Researcher: The target, a bacterial insulinase family protein, presents a site where aromatic side chains lie among amides, carboxylates and exposed backbone. A nanobody has to cover the greasy parts while compensating the polar groups for the water they lose.

The target sequence is: MKFARTIRFDKSDLNIFPVAAEEGELALVGTFSFSNIQSQDLKGKVKQAFSNGFIGCSSFGYSTLVSLVKVNEDDLIKLKHNVGQYFIEHYGAPSKAIAEKAASEEINFMSDLCKDHELGSLLSVSREWSEEGIKERFRTLPKAESCAEQKIWTVVDED

The starting nanobody is: EVQLVESGGGLVQPGGSLTLSCAASGFSFFLYKMAWYRQAPGKKRELVAGINSIGTADYMDSVKGRFTISRDNAKNSVYLQMNSLRAEDTAVYYCATLPHSGNQLVRVWGQGTLVTVSS

Predicted starting complex, target first:
Amino acid sequence: MKFARTIRFDKSDLNIFPVAAEEGELALVGTFSFSNIQSQDLKGKVKQAFSNGFIGCSSFGYSTLVSLVKVNEDDLIKLKHNVGQYFIEHYGAPSKAIAEKAASEEINFMSDLCKDHELGSLLSVSREWSEEGIKERFRTLPKAESCAEQKIWTVVDED
Amino acid sequence: EVQLVESGGGLVQPGGSLTLSCAASGFSFFLYKMAWYRQAPGKKRELVAGINSIGTADYMDSVKGRFTISRDNAKNSVYLQMNSLRAEDTAVYYCATLPHSGNQLVRVWGQGTLVTVSS
């Protein structure tokens, strides 16, 4: 099954996010993490997390990049339980069943995003805030193993 | 389909009380901030009160101390207890949220419930 893990090529995430994800965490798009933010709060590191962050599901910190990886069904079952518990502890989910259903929806969204891309590809996200909602855009970069041969962090393709 | 359905509006005398309810469906309610807005005739819609996913509330200055917003994540419901009502509280009250819809968060409104405060 195609899915995503956090990746970084340098330490920049540590400087731009409130909490940076570790490398290698199973990742979600993580838009839910901005559901409690008011527009006046979109400043500094919070704005950077909103603008460009995927969420890593071990730390629940942010990563500018994820890589497409192969995962097994057991990995996604553990991810569902972990995200479900996070929803109970930090978002007021009223039961395990409701929390895990919401976790499955987030996992399915990330999985659907990943299915259209080649293993080893890098993904980035950009978000814009408006009165009518949040607009998200996802972009692919060349595979991580070839990044040393390309200008890292300077090329963005349109999806 | 995301739906918000308000109820509880009506006619009340100054100094009276009403409780508004909003029933939500079609999204993971507990993840999202909920809000009550109101719109009086000829005026812009204004934020009255908000409540985040864990129950932290905020209020516009003119209603603070008189109105209480609450939520029940098990019932997918948000409430507005309105006490010490005044004529200027007369408006259509709307429940609102900004849930996930595909790749975008899109603000959703209920149809509204009318509150009239008059003697």

Modeller: All structures and binding outcomes here come from computation, not measurement. Numbering runs sequentially along each chain, without an antibody scheme.

Researcher: What does S28->A + Y32->H do in the binder's CDR1?

Modeller: Predicted affinity is about the same, so the starting design stays. Alanine cannot keep serine's hydrogen bond to target E105, histidine only grazes target S35 where tyrosine packed, and binder H100 leaves target F109. These contacts seem to contribute little here.

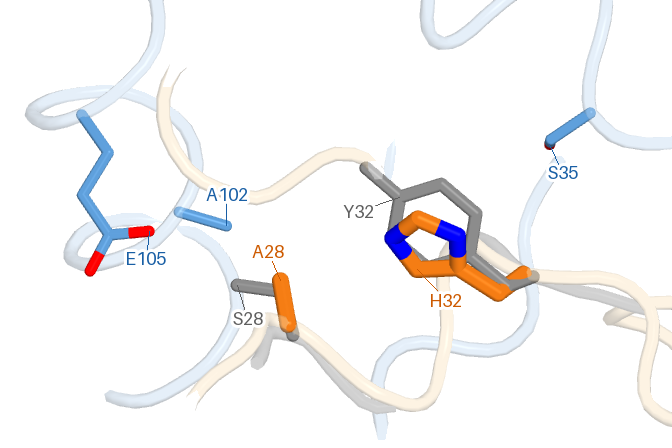
S28->A + Y32->H beside target S35, A102 and E105, with old side chains gray, new ones orange and target residues blue. The close-ups each come from a single predicted structure, whose polar contacts are dashed; the description keeps to bonds found in a majority of the models.

Researcher: And K33->R + Q104->G, in CDR1 and CDR3?

Modeller: Predicted affinity is higher, and both edits enter the best design so far. Lysine scarcely reached the target, whereas arginine lies against target Q38 and hydrogen-bonds to it, with a backbone bond to target N36 too. Glycine gives up glutamine's packing on target K135. Arginine's longer reach plausibly helps, but neither edit is tested alone.

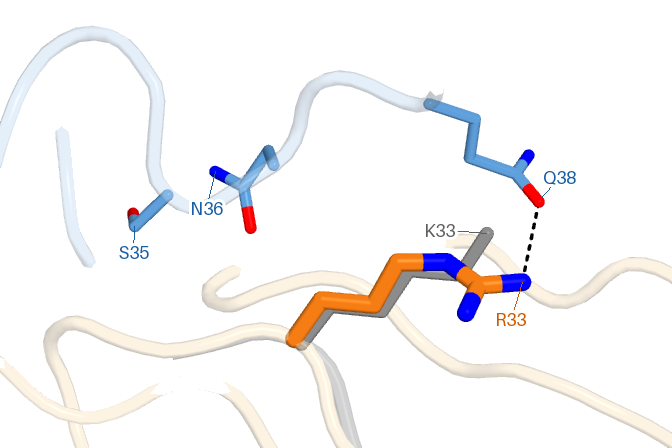
K33->R with target S35, N36 and Q38.

Researcher: What about F30->Y + L31->G in CDR1?

Modeller: This variant has far lower predicted affinity. Tyrosine loses phenylalanine's contacts with target F87, Y91 and A99. Glycine keeps the backbone bond to target S35 but has nothing to replace leucine against target F32, F87 and Y91. Uncovering that aromatic cluster is probably costly.

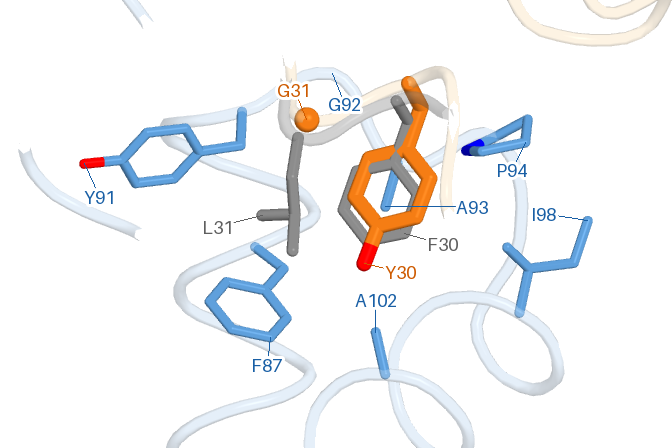
F30->Y + L31->G with target F87, Y91, P94 and I98.

Researcher: How does L31->Y + N103->D fare?

Modeller: Predicted affinity is lower. Tyrosine retains leucine's aromatic partners and adds a hydrogen bond to target E106, while aspartate in CDR3 preserves the backbone pairing with target E136. The contacts do not explain the decline.

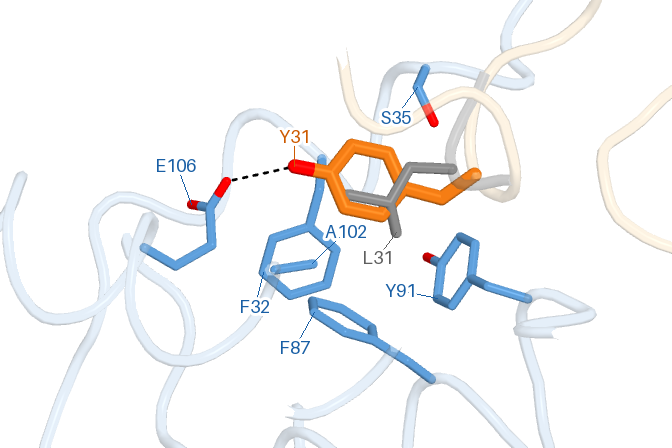
L31->Y with target F32, F87, Y91 and E106.

Researcher: What happens with S53->W + L105->I, in CDR2 and CDR3?

Modeller: The pair gives much lower predicted affinity. Tryptophan bonds to the backbone of target H90 but forfeits serine's hydrogen bonds to target N36, and binder I54 comes off target Y91. Isoleucine keeps leucine's contacts with target T31 and I134. Crowding at binder position 53 is a likely cause, though it is not isolated.

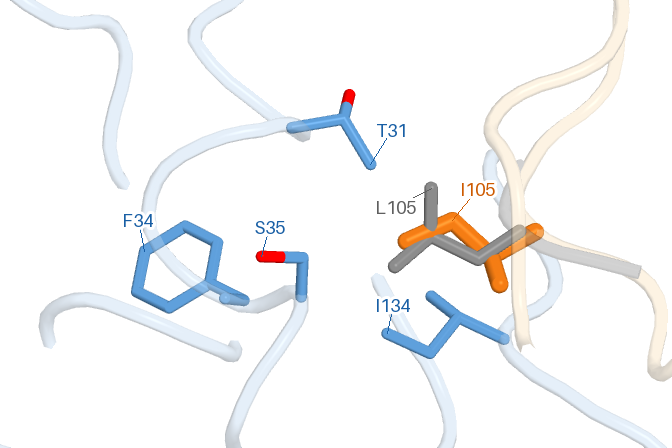
L105->I with target T31, F34, S35 and I134.

Researcher: And R33->N + L105->V?

Modeller: Predicted affinity is far lower. The short asparagine loses arginine's bonds to target N36 and Q38. Valine holds target I134 but no longer reaches target T31, and binder N103 loses its backbone pairing with target E136. Both loops appear to loosen.

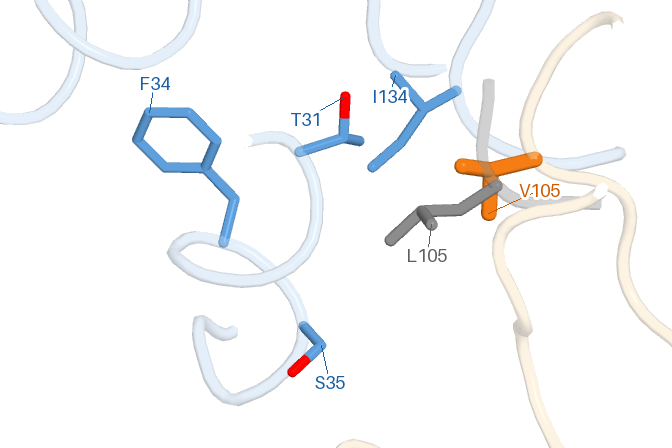
L105->V with target T31, F34, S35 and I134.

Researcher: What comes of F30->G + S53->D?

Modeller: Much lower predicted affinity. The variant cannot be placed reliably, so its contacts are unknown. It removes the ring that lay among target F87, Y91 and I98, and puts a charge where serine bonded to target N36; either could hurt.

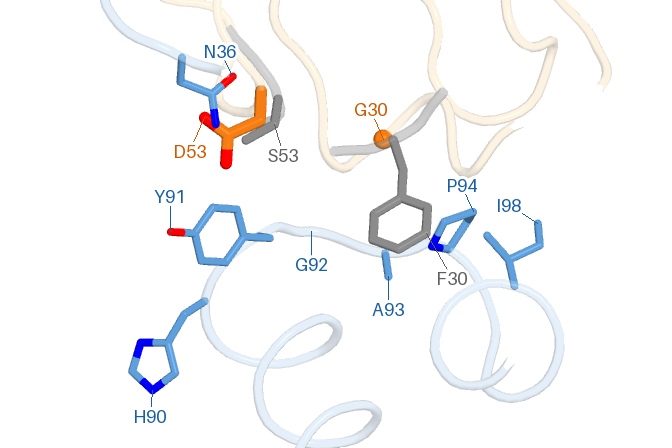
F30->G + S53->D with target N36, Y91, P94 and I98.

Researcher: Suppose those positions take aromatic residues, F30->Y + S53->F?

Modeller: Again predicted affinity is far lower. Tyrosine retains only target A93, P94 and I98, and the new phenylalanine rests against target N36, H90 and Y91 without serine's hydrogen bonds. Binder S28, L31 and N73 also lose contacts, suggesting a wider disturbance of the fit.

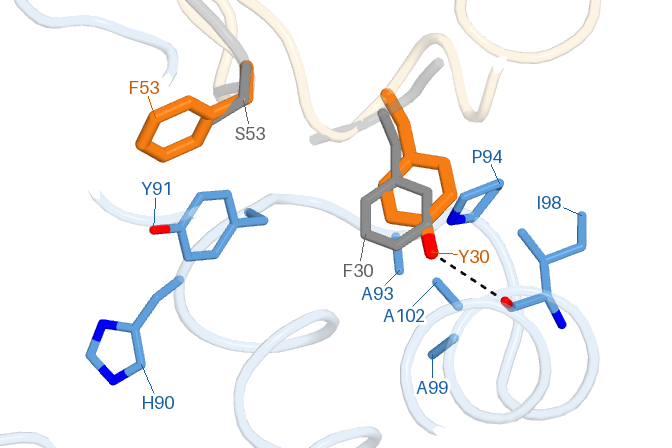
F30->Y + S53->F with target H90, Y91, A93, P94 and I98.

Researcher: What of Y32->D + N103->R?

Modeller: Predicted affinity drops a long way, and no trustworthy binding geometry emerges. Previously, tyrosine lay against target S35 and asparagine paired with the backbone of target E136. Both edits introduce charge, but the cause remains unresolved.

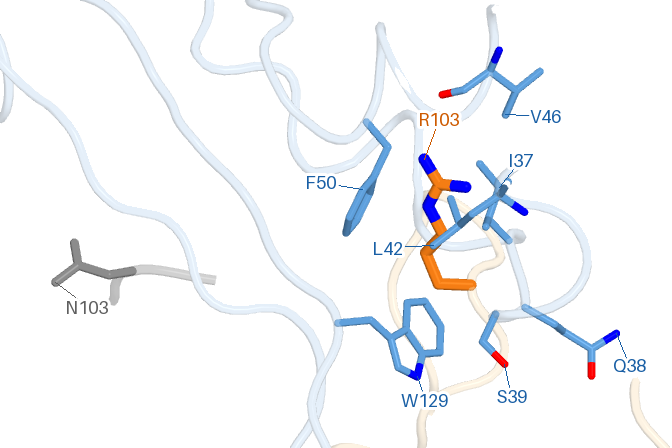
N103->R, laid onto the earlier design's pose, with target I37, Q38, F50 and W129.

Researcher: And F30->Y alone?

Modeller: That edit lowers predicted affinity. Tyrosine gains a hydrogen bond to the backbone of target I98 but loses target Y91, A99 and A102. Binder L31 also leaves target F32, and binder N73 leaves target P94. This largely nonpolar pocket seems to accommodate the hydroxyl only at the expense of packing.

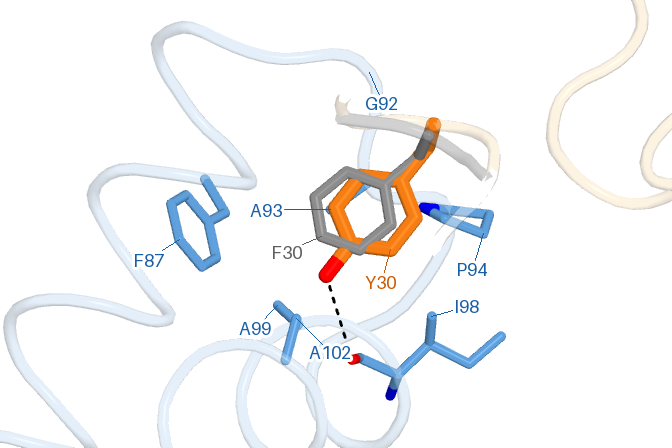
F30->Y with target F87, P94, I98, A99 and A102.

Researcher: What does L105->Q do?

Modeller: Predicted affinity is essentially unchanged, and leucine stays. Glutamine makes the same contacts with target T31 and I134, including the backbone hydrogen bond to the latter. Its methylene groups can apparently stand in for leucine's side chain.

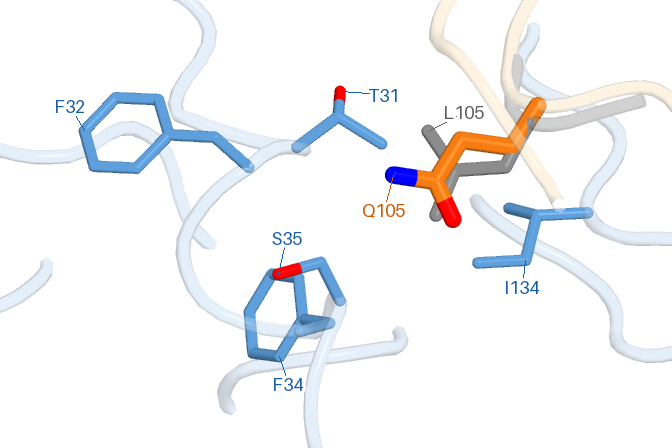
L105->Q with target T31, S35 and I134.

Researcher: How about F30->Q + S53->K?

Modeller: Here predicted affinity is much lower. Of phenylalanine's pocket, glutamine touches only target A93. Lysine keeps the backbone bond to target N36 but loses serine's other bond there, and binder I54 leaves target Y91. New contacts elsewhere in CDR1 evidently do not compensate.

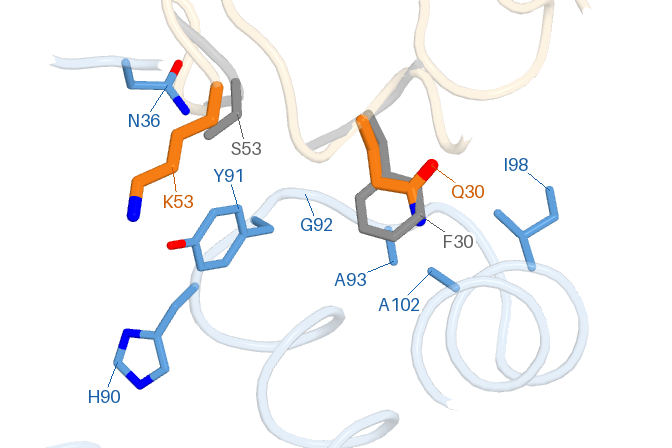
F30->Q + S53->K with target N36, Y91, A93 and I98.

Researcher: And S53->M + G104->N?

Modeller: Predicted affinity comes out lower. Methionine lies against target N36 and Y91 without serine's hydrogen bonds. Asparagine adds a bond to the backbone of target E136, which glycine hardly touched. The CDR2 loss may outweigh that gain, or CDR3 may need glycine's flexibility.

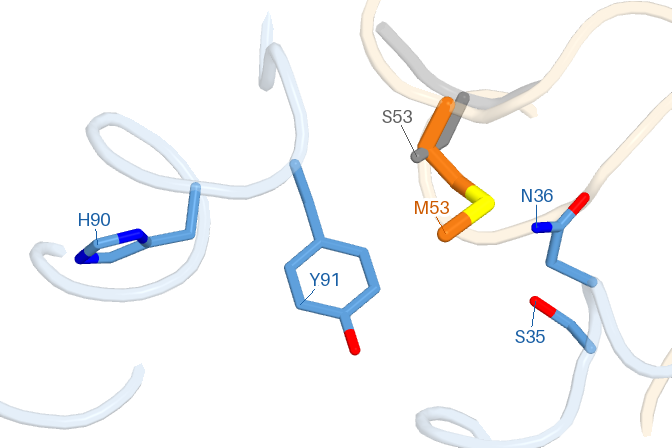
S53->M with target S35, N36, H90 and Y91.

Researcher: What follows from Y32->L + R33->T?

Modeller: Lower predicted affinity. Leucine only brushes target S35, where tyrosine packed. Threonine hydrogen-bonds to target N36 but lacks arginine's hold on target Q38, which fits the idea that length matters at binder position 33.

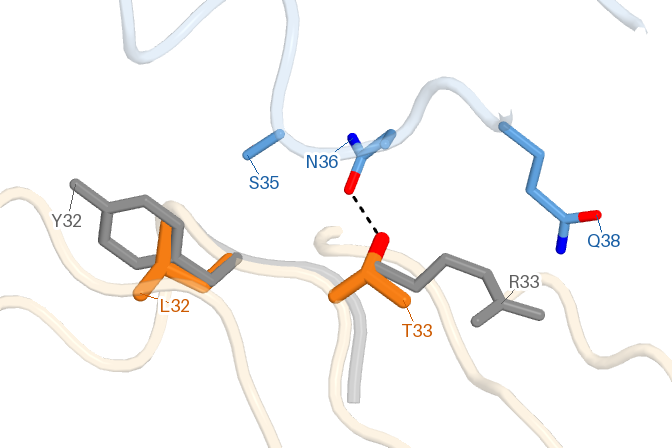
Y32->L + R33->T with target S35, N36 and Q38.

Researcher: What about H100->R in CDR3?

Modeller: Predicted affinity is higher, so this becomes the best design so far. Histidine packed against target T31 and F109. Arginine keeps F109, hydrogen-bonds to T31 and forms a salt bridge with target E136. Binder L98 and N103 also gain packing on target G133 and F138, respectively. A long cation probably suits this spot because it can cross the aromatic surface and reach the carboxylate.

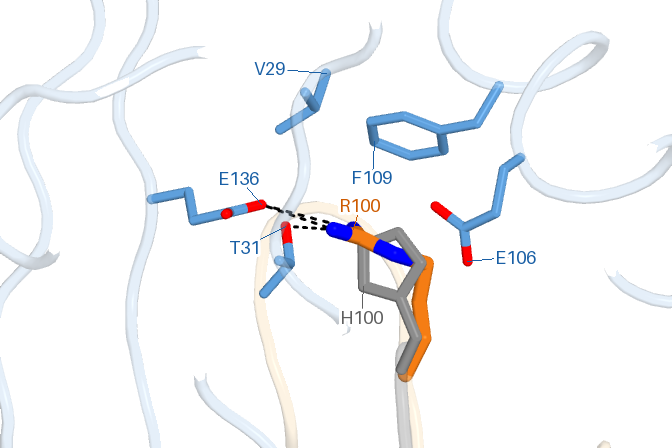
H100->R with target T31, F109 and E136.

Researcher: And G102->Y + N103->V in the same loop?

Modeller: Predicted affinity holds about level, and neither edit is kept. Tyrosine, like glycine, only skims target F109. Valine loses packing on target E136 and F138 but preserves the backbone pairing with E136, which may matter more.

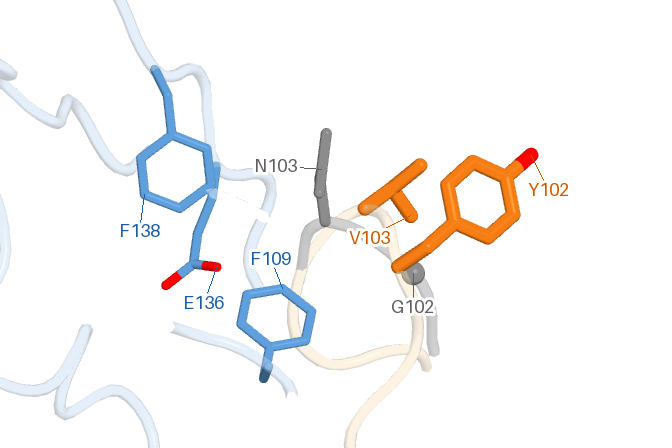
G102->Y + N103->V with target F109, E136 and F138.

Researcher: How does N52->V + L98->K fare, in CDR2 and CDR3?

Modeller: It has higher predicted affinity, and both edits are kept. Valine sits against target N36 and lysine against target G133, just as their predecessors did. Elsewhere, binder L31 gains a backbone bond to target N36, binder R107 gains packing on target E132, and binder F30 loses target A99. Lysine might complement the acidic target E131 and E132, but the direct contacts do not explain the gain or credit either edit.

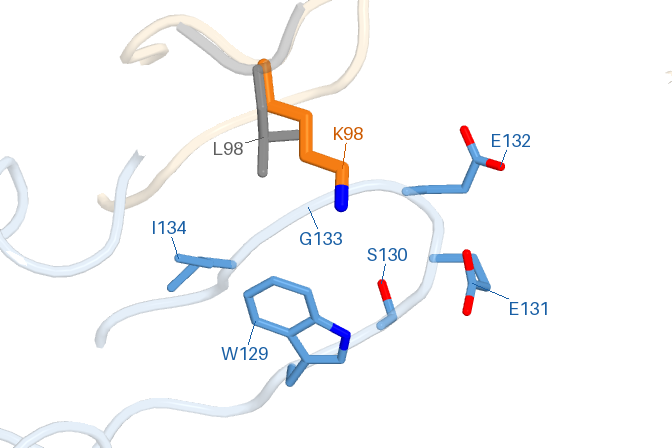
L98->K with target W129, E131, E132 and G133.

Researcher: Which design is best overall?

Modeller: The one carrying K33->R + N52->V + L98->K + H100->R + Q104->G. Its predicted affinity is far higher than the starting design's, and its interface is modelled with confidence.

Its sequence is: EVQLVESGGGLVQPGGSLTLSCAASGFSFFLYRMAWYRQAPGKKRELVAGIVSIGTADYMDSVKGRFTISRDNAKNSVYLQMNSLRAEDTAVYYCATKPRSGNGLVRVWGQGTLVTVSS

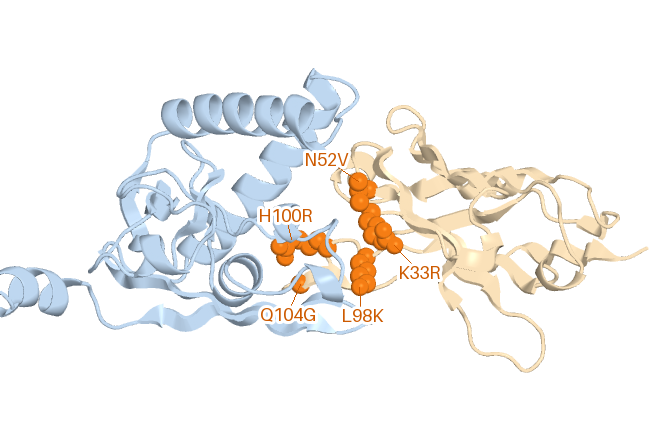
The final complex, with the target pale blue, the binder pale orange and side chains that differ from the start as orange spheres.

Researcher: So what does this target want from a binder?

Modeller: The predictions favor a nonpolar CDR1 anchor, with binder F30 and L31 covering the region around target F87 and Y91. Beside it, they favor hydrogen bonds from a small binder S53 to target N36 and from a long binder R33 to target Q38. In CDR3 they favor R100 opposite target E136, with binder positions 103, 105 and 107 pairing with the backbone of target E136, I134 and E132. Position 105 accepts glutamine as well as leucine. Binder V52, K98 and G104 belong to the favored combination, though their evidence, like that for positions 31, 33 and 53, comes from paired edits.

The predictions argue against removing or adding polarity to the binder's ring at 30, shortening 33, or putting bulk or charge at 53. An extra hydrogen bond is a poor modelled trade when it disturbs the anchor's packing.